Reading a Designed Interface on Spore-Associated Protein A, One Substitution at a Time

The target is Spore-associated protein A, from Actinomycetes; the sequence shown may be one domain of it. The binder is a minibinder of 94 residues.

Target sequence: MRRNAFRLLGAAAVIAATAVVSTPAGADTYMVGSCGSGYSVQEAFPLSSDTAPATGSGIIFLYYNGSTGKNCAILRRDVDFVASGGMGITLRVSDGQVATDASSTYRSYAGPVYLYGRGHCVSVDAWVRGFWKDSAYLPHTDTGGIAWSHCG
Starting binder: MAEILRRLAEVLSPEVARESLELIVEAVAEYLEGLDPEEALIVIVRVRTPDPDDPSKRIIVKIRAVVFIDDDGKLKIKLFIRIYDDEDDELYRR

A model of the two together, with the target as the first chain:
Amino acid sequence: MRRNAFRLLGAAAVIAATAVVSTPAGADTYMVGSCGSGYSVQEAFPLSSDTAPATGSGIIFLYYNGSTGKNCAILRRDVDFVASGGMGITLRVSDGQVATDASSTYRSYAGPVYLYGRGHCVSVDAWVRGFWKDSAYLPHTDTGGIAWSHCG
Amino acid sequence: MAEILRRLAEVLSPEVARESLELIVEAVAEYLEGLDPEEALIVIVRVRTPDPDDPSKRIIVKIRAVVFIDDDGKLKIKLFIRIYDDEDDELYRR
Repeated sequence: MRRNAFRLLGAAAVIAATAVVSTPAGADTYMVGSCGSGYSVQEAFPLSSDTAPATGSGIIFLYYNGSTGKNCAILRRDVDFVASGGMGITLRVSDGQVATDASSTYRSYAGPVYLYGRGHCVSVDAWVRGFWKDSAYLPHTDTGGIAWSHCG
Repeated sequence: MAEILRRLAEVLSPEVARESLELIVEAVAEYLEGLDPEEALIVIVRVRTPDPDDPSKRIIVKIRAVVFIDDDGKLKIKLFIRIYDDEDDELYRR
């Protein structure tokens, strides 16, 4: 009688807390614009902010065409990042070549830019200026780059 | 792959990590079957889950897999995870 009055009911509240289940809603897929026929991706590199590395507000895609010997680079923003201050990308070859595509009015991507890179190293740097639309932050600039590499 | 599951399990329960991986694998399989390997694919899985430090709040775990076939013909999957609060966006306005 009174011994069965032990409040097992407190355990019921804990059980209710464990009933919360998180399930992914599904996957969204996006194709990244290509540099055209014959190009294969060599590298994908995320931009960073001064407060969080590799957040990927933009991603640099570096391509190579084995038939032509050309490299190509594109910067694409994350779908959740509003590029309100624009975007830019610069491709460099170790022989001194440079190609830049940048504007404060770009909102979706920068590039493609093309340079002959066979037998040389290449580097890429890029930036995006804006904010994450799921955050209440002031506009900021994220940057990143691919260091001299892909020498061949 | 085992490394992808390991990274997902650092931020998600084992069951949710497995379910998220299954979605990524399905998208990769479709990419391999019907997509031009000269293009890269981005797969995004978003999980709204209770904050383990405050169950009355929610966080969003955004998983982004960048998928491509490199110039050696090898499949590459690069994983980027961003976690943020699932709060009202009143601070979003400026």

No laboratory measurement stands behind this post: the structures and the binding outcomes are all computational predictions.

The site on the target combines strands and loops. One target strand runs from D28 to V32, and the binder's first strand lies alongside it, with binder A40, I42 and I44 forming backbone hydrogen bonds with target V32, Y30 and D28. Around that seam the target offers greasy and aromatic side chains (Y30, V32, I59, F61), acidic ones (D28, E43, D78, D80, D134) and a loop from P53 to S57. The binder meets them with a second helix and three strands. Its positive side chains include R46, K62 and R64, which face the target's acids.

Each step below tries substitutions on the best design so far, called the baseline. Try to guess each answer before reading on.

Step 1. Does A40K, made together with R48H, weaken binding? Prediction: yes, it does, and by a wide margin. Both residues are in the binder's first strand. In the baseline, A40 pairs through its backbone with target V32 and rests its small side chain on target F61, while R48 only grazes target S22. With the substitutions, the model cannot place the binder with confidence, so there are no new contacts to read. A likely reason is size, since lysine is far larger than alanine beside F61. The baseline stays as it was.

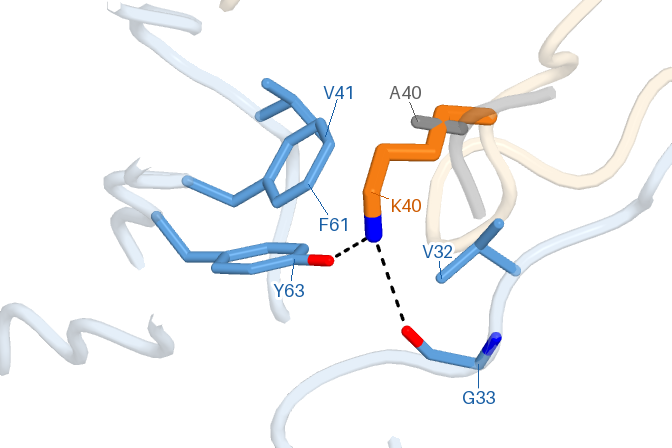
Close-up of A40K, with the old side chain in gray, the new one in orange, and target residues V32, G33, V41, F61 and Y63 in blue. In every panel, a dashed line is a polar contact in that particular model; the text follows the consensus of the predictions, so the two can differ.

Step 2. Does I42F, paired with R94G, favour binding or disfavour it? Prediction: disfavours it. I42 is in the middle of the first strand, its backbone bonded to target Y30 and its side chain against Y30 and V32. F42 keeps all of this and also reaches target I59 and F61. R94, in the end loop, leaves target Y137 when it becomes glycine. Elsewhere, R64 loses a hydrogen bond to the backbone of target T55, and K78 its salt bridge with target E43. Phenylalanine's bulk may cost more than its extra contacts return, but the two substitutions are not separated. The baseline is unchanged.

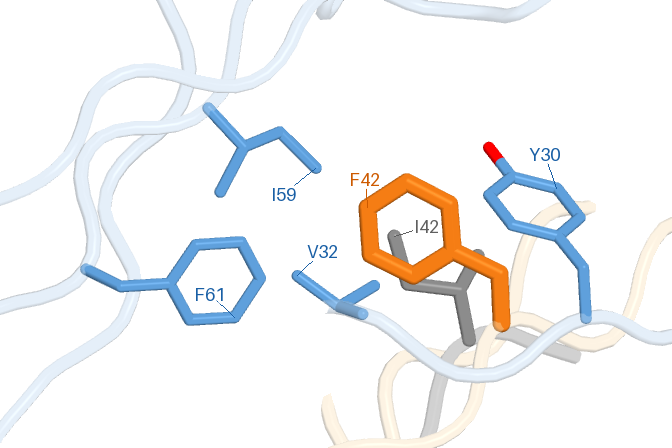
Close-up of I42F, with target residues Y30, V32, I59 and F61.

Step 3. If we make V16A and R82Y, do we lose affinity? Prediction: no, we gain it. V16, in the second helix, sits against target S22 and P24; A16 only brushes them. R82, in the third strand, touches target W132 and forms a salt bridge with D134; Y82 instead lies against target A54, T55 and G56. The pose shifts, and I42 now also meets target F61 and R76, while R46 loses its salt bridge with D28. Tyrosine's aromatic ring may suit the 54–56 loop well enough to repay the lost charge pair, though V16A could contribute too. Both substitutions are carried into the new baseline.

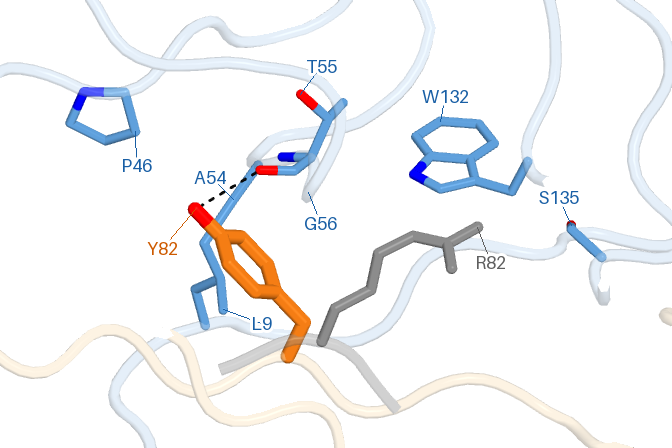
Close-up of R82Y, with target residues L9, P46, A54, T55, G56, W132 and S135.

Step 4. Could I trouble you to assess whether S20E with I83D turns this binder into a better or a worse binder? Prediction: a much worse binder. S20, in the second helix, lightly meets target P24, and I83, in the third strand, has no lasting contact with the target. The model finds no reliable pose for the variant, so the contacts cannot explain the drop. One possibility is that a charged aspartate in place of greasy isoleucine disturbs the binder itself. The baseline remains in place.

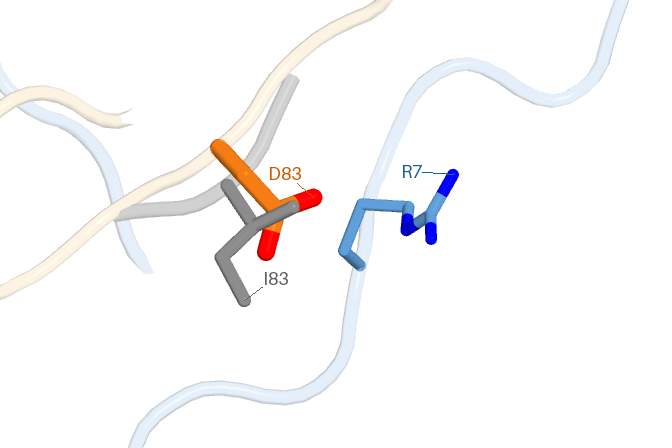
Close-up of I83D, with the variant laid onto the earlier design's pose and target residue R7 drawn.

Step 5. Does the variant with E38K, Y84K and L91F hold on to the target more tightly? Prediction: seemingly not; its grip loosens. E38, in the loop before the first strand, hydrogen-bonds to target S34 and to the backbone of S37, and lies against G36 and S37. K38 gives that up for light touches on G38, Y39, V41 and Y63. Y84, in the third strand, trades target Y137 for a salt bridge with D134, and residue 91, near the chain's end, leaves target A136. The lost hydrogen bonds at 38 may matter, but three changes came together. The baseline stands.

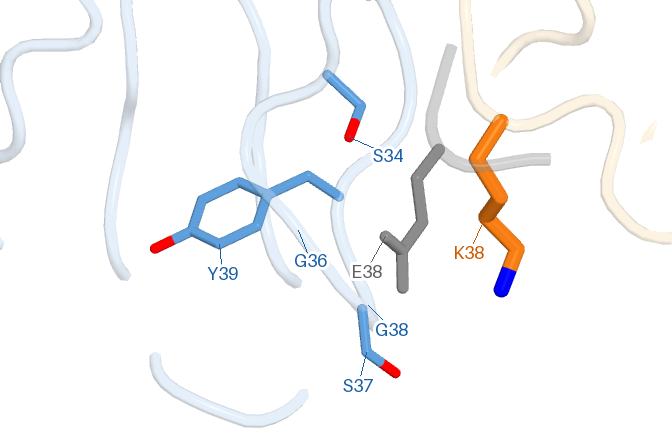
Close-up of E38K, with target residues S34, G36, S37, G38 and Y39.

Step 6. Does the trio A27E, K62R and I69L weaken binding? Prediction: yes, it does, and heavily. A27, in the second helix, grazes target T29, and E27 sits on it more firmly. K62, in the second strand, has salt bridges with target D78 and D80 and a hydrogen bond to the backbone of G56; R62 keeps the salt bridges but loses the bond. I69, also in the second strand, goes from no lasting contact to a light touch on target V41. The pose shifts, and R64 recovers its bond to the backbone of T55. These contacts do not explain so large a fall. The baseline is kept.

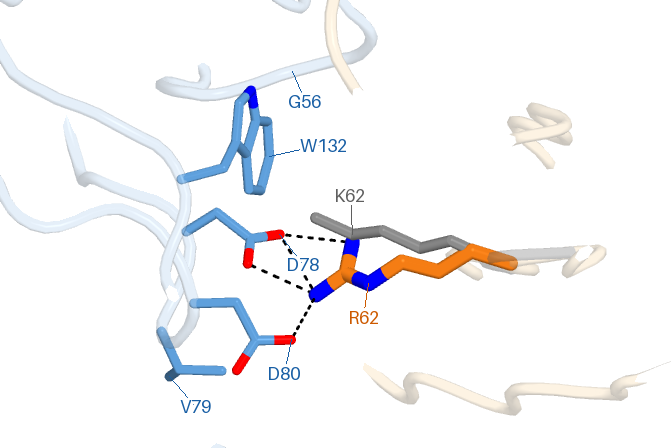
Close-up of K62R, with target residues G56, D78, V79, D80 and W132.

Step 7. Does R64L, made with L91S, favour binding or disfavour it? Prediction: disfavours it strongly. R64, in the second strand, rests on target I59 and forms a salt bridge with D78. L64 still touches I59 but has no charge to offer D78. At 91, serine loses the contact with target A136. The pose shifts too, and E38 loses its hydrogen bond to target S34. The missing positive charge opposite D78 is a plausible cause, though L91S shares the blame. The baseline does not change.

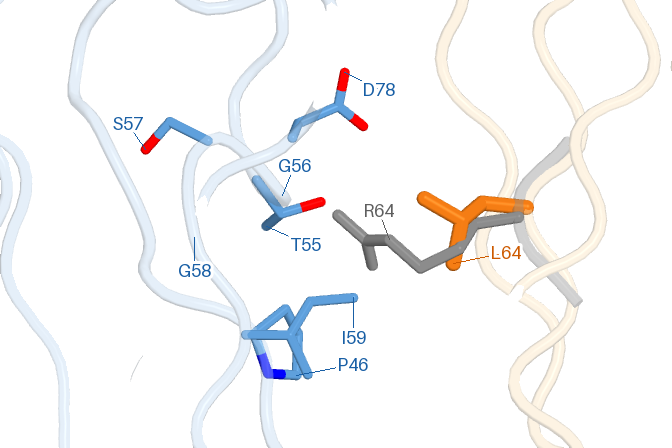
Close-up of R64L, with target residues P46, T55, G56, S57, G58, I59 and D78.

Step 8. If we make Y82R and L91K, do we lose affinity? Prediction: yes, affinity falls. R82 goes back to target W132 and the salt bridge with D134, giving up the A54, T55 and G56 surface that Y82 covers. K91 loses target A136. In the shifted pose, E38 swaps its hydrogen bonds to S34 and the S37 backbone for one to the backbone of G38. The result fits the idea that an aromatic side chain suits position 82, but L91K prevents a clean test. The baseline keeps Y82 and L91.

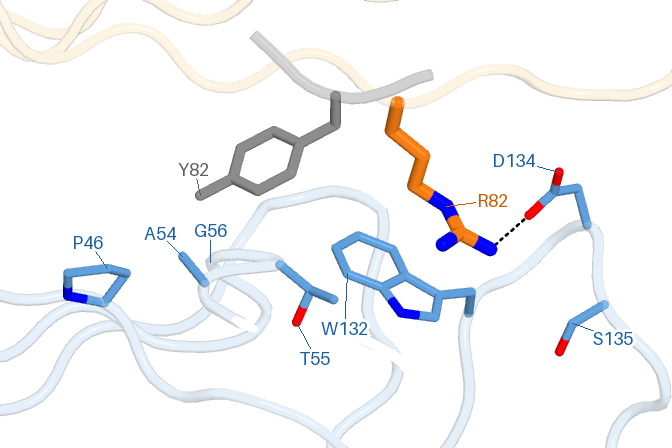
Close-up of Y82R, with target residues P46, A54, T55, G56, W132, D134 and S135.

Step 9. Could I trouble you to assess whether A40V, I81W and D89H together make a better or a worse binder? Prediction: a much worse binder. V40 keeps the backbone pairing with target V32 and the same side-chain neighbours, V32 and F61. W81, in the third strand, gains only a faint touch on target T55, and H89, in the end loop, stays loosely near D134 and S135. E38 loses its hydrogen bonds to target S34 and the S37 backbone. The contacts at 40 do not reveal the problem; added bulk there is a suspicion consistent with step 1. The baseline is retained.

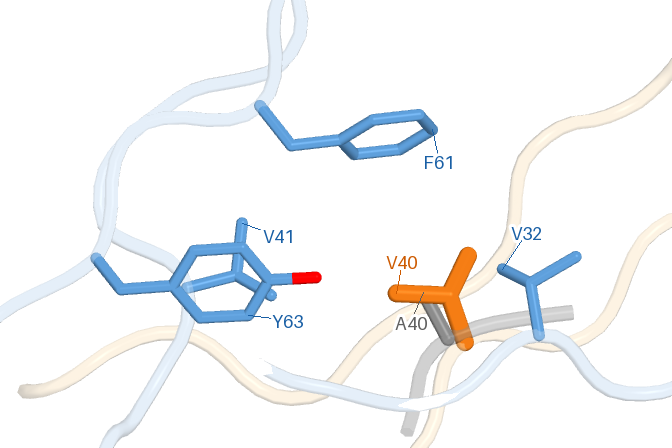
Close-up of A40V, with target residues V32, V41, F61 and Y63.

Step 10. Does the Y84V and L91I variant hold on to the target more tightly? Prediction: seemingly not; its grip loosens. Y84 touches target Y137 and L91 touches A136, and neither replacement keeps a lasting contact. Elsewhere, R46 regains its salt bridge with target D28 and R64 meets G56, while I42 leaves R76. Valine lacks tyrosine's aromatic ring, which may be part of the loss, but the two substitutions cannot be told apart. The baseline carries on.

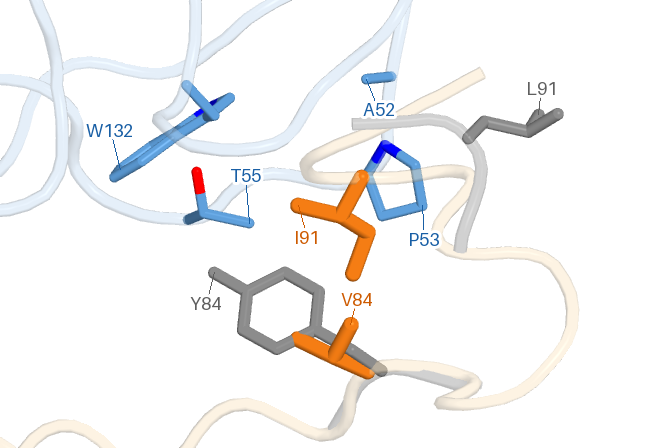
Close-up of L91I and Y84V, with the old binder laid onto the new pose and target residues A52, P53, T55 and W132.

Step 11. Does E19V, together with I42F, weaken binding? Prediction: yes, it does, by a large amount. E19, in the second helix, sits against target P24, and V19 adds T23. F42 keeps its backbone pairing with Y30 and its contacts with Y30, V32 and F61, but exchanges R76 for I59. The pose shifts, and E38 gives up S34 for the backbone of G38. As in step 2, phenylalanine may simply be too bulky here, though E19V is also in play. The baseline holds.

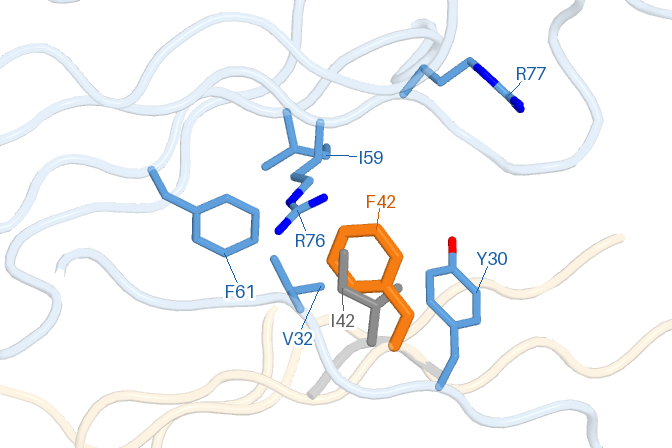
Close-up of I42F, with target residues Y30, V32, I59, F61, R76 and R77.

Step 12. Does L23Y with K62M favour binding or disfavour it? Prediction: neither, it seems. L23, in the second helix, lies on target P24, G26 and A27, and Y23 covers the same residues. M62 loses the salt bridges with D78 and D80 and the hydrogen bond to the G56 backbone, settling on T55 instead. In the shifted pose, I42 gains target I59 and D78, and D88 gains P53. Those gains may offset the lost charge pairing. Neither substitution is carried forward.

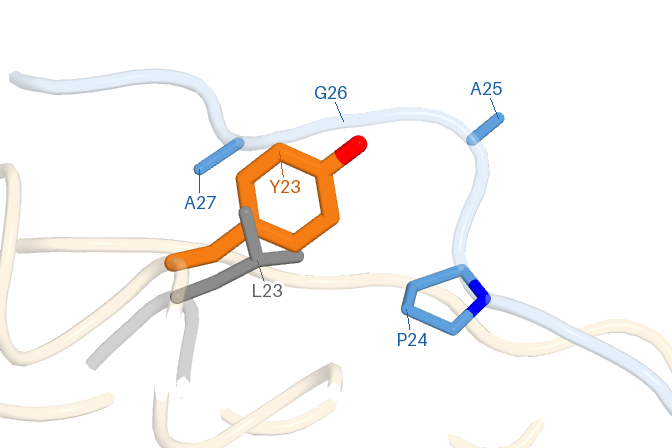
Close-up of L23Y, with target residues P24, A25, G26 and A27.

Step 13. If we make E39Y and I59E, both in the binder, do we lose affinity? Prediction: yes, affinity falls far. E39, in the loop before the first strand, rests on target M31 and G33, and Y39 adds S34. The binder's own I59, in the second strand, has no lasting target contact before or after. Nearby, E38 leaves target G36 and S37, and the A40 side chain leaves V32. Since contact at 39 holds up, the trouble may come from placing a charge at greasy I59, but this is unproven. The baseline is untouched.

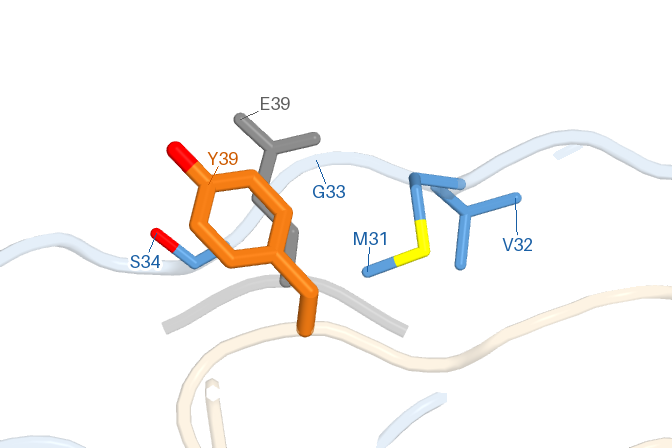
Close-up of E39Y, with target residues M31, V32, G33 and S34.

Step 14. Could I trouble you to assess whether I42V and V66A turn this binder into a better or a worse binder? Prediction: a better binder. V42 keeps its backbone pairing with target Y30 and its contact with Y30 and F61, while letting go of V32 and R76. A66, in the second strand, still rests on F61. Elsewhere, R48 gains a salt bridge with target D134 and Y84 a hydrogen bond to W132. Smaller side chains may simply fit better around F61, although the two effects are not separated. Both substitutions join the baseline.

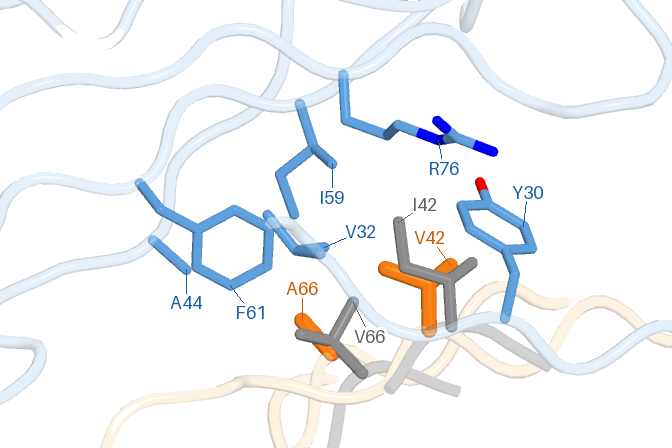
Close-up of I42V and V66A, with target residues Y30, V32, A44, I59, F61 and R76.

Step 15. Does the A66K and E87Q variant hold on to the target more tightly? Prediction: seemingly not; its grip loosens greatly. A66 rests on target F61, and E87, in the end loop, lightly meets A136. The model has no trustworthy pose for the variant, so what replaces these contacts is unknown. A long, charged lysine is a poor match for aromatic F61, which makes it the likelier culprit, though not a proven one. The baseline keeps A66 and E87.

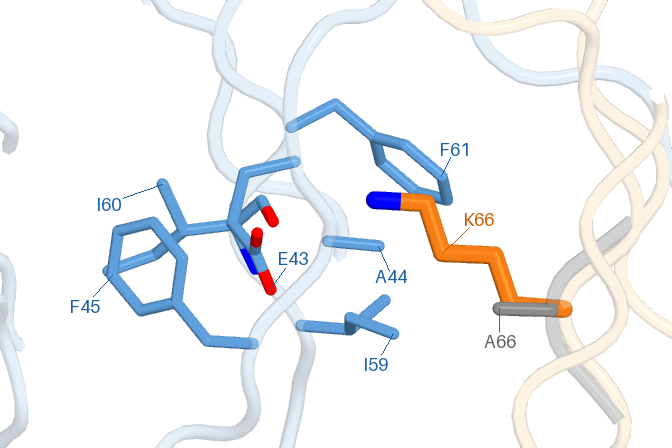
Close-up of A66K, with the variant laid onto the earlier design's pose and target residues E43, A44, F45, I59, I60 and F61.

Step 16. Does the set A40V, D86Y and Y92F weaken binding? Prediction: yes, it does, and severely. V40 retains its pairing with target V32 and its contacts with V32 and F61, and adds Y63. In the end loop, Y86 loses a faint touch on D134, while F92 moves from A136 to D80 and W132. However, V42 leaves F61, and R46 trades its salt bridge with D134 for one with D28. Valine's extra bulk at 40 may disturb its neighbours, but the other changes cloud the picture. The baseline survives intact.

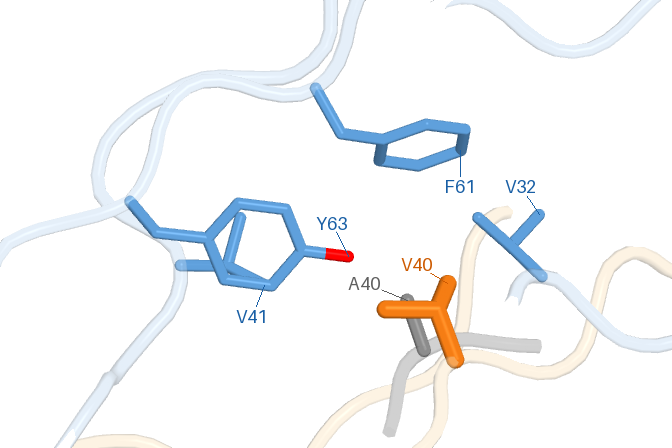
Close-up of A40V, with target residues V32, V41, F61 and Y63.

Step 17. Does the combination E10Q, I60Q and D71N favour binding or disfavour it? Prediction: neither, it seems. E10, in the first helix, has no lasting target contact, and nor does Q10. I60, in the second strand, touches target D134, and Q60 does not. In the loop after that strand, N71 keeps D71's light touches on S40, V41 and Q42 and adds Y64. R48 and Y84 lose their bonds to D134 and W132. The substituted positions are mostly lightly engaged, which may be why little changes. The baseline stays put.

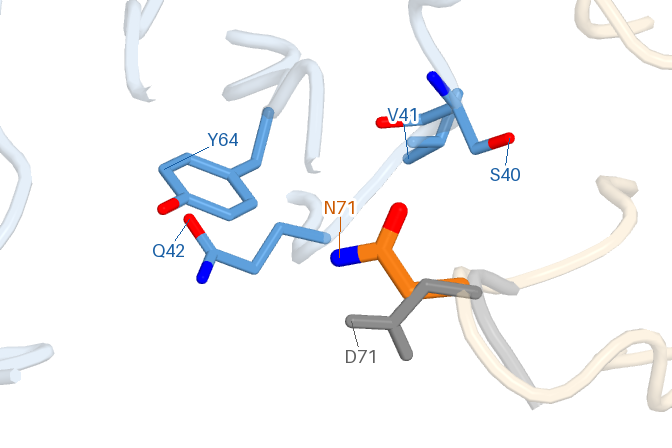
Close-up of D71N, with target residues S40, V41, Q42 and Y64.

Step 18. If we make E39R, V45L and K78R, do we lose affinity? Prediction: no, we gain it. E39 rests on target M31, whereas R39 extends over M31, V32, G33 and S34. In the first strand, L45 stays on target A27 just as V45 did. In the third strand, K78 hydrogen-bonds to the backbone of A44, while R78 forms a salt bridge with E43. R48 and Y84 lose their bonds to D134 and W132. The wider reach of R39 is a reasonable explanation, but the three substitutions are not separated. All three enter the baseline.

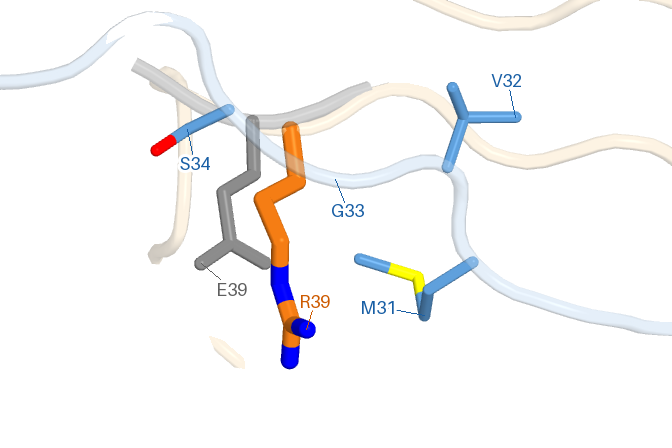
Close-up of E39R, with target residues M31, V32, G33 and S34.

The best design is therefore the starting binder with V16A, E39R, I42V, V45L, V66A, K78R and R82Y. It is predicted to bind far better than the start, through an interface the model places with confidence.

Final binder: MAEILRRLAEVLSPEAARESLELIVEAVAEYLEGLDPERALVVILRVRTPDPDDPSKRIIVKIRAAVFIDDDGKLKIRLFIYIYDDEDDELYRR

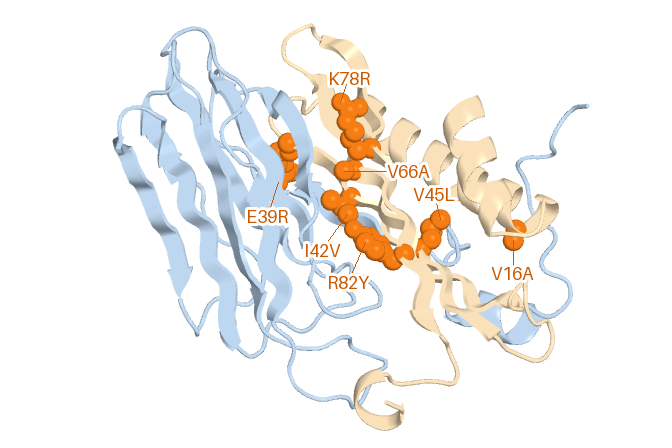
The whole final complex, with the target in pale blue, the binder in pale orange, and the side chains that differ from the start as orange spheres.

What does this target want from a binder? The predictions favor a first strand that pairs with the target's D28–V32 strand through the backbones of residues 40, 42 and 44, with side chains that stay compact near target F61. Position 40 is best left as alanine: lysine and valine both appear only in sets predicted to be much worse. Position 42 favors valine over isoleucine, and phenylalanine fares badly in both of its trials. Position 66 seems to want a small, uncharged side chain such as alanine, and lysine there is best avoided.

Around this core, positive charge has its uses. R64 faces target D78, and losing that charge goes with a large predicted drop. R78 can pair with E43, and R39 spreads over M31 to S34. K62 bridges D78 and D80 in the final model, but its role is less settled: methionine came out about even, while arginine appeared in a much worse set.

Tyrosine is favored at 82, against T55 and G56, and at 84, where lysine and valine both came with weaker predictions. E38 and L91 are also best left alone, since every set that changed them was predicted to be worse. Be wary, too, of putting acids at binder I59 or I83, even though neither touches the target firmly. Most of these substitutions were tried in company, so they are best treated as leads to test one at a time.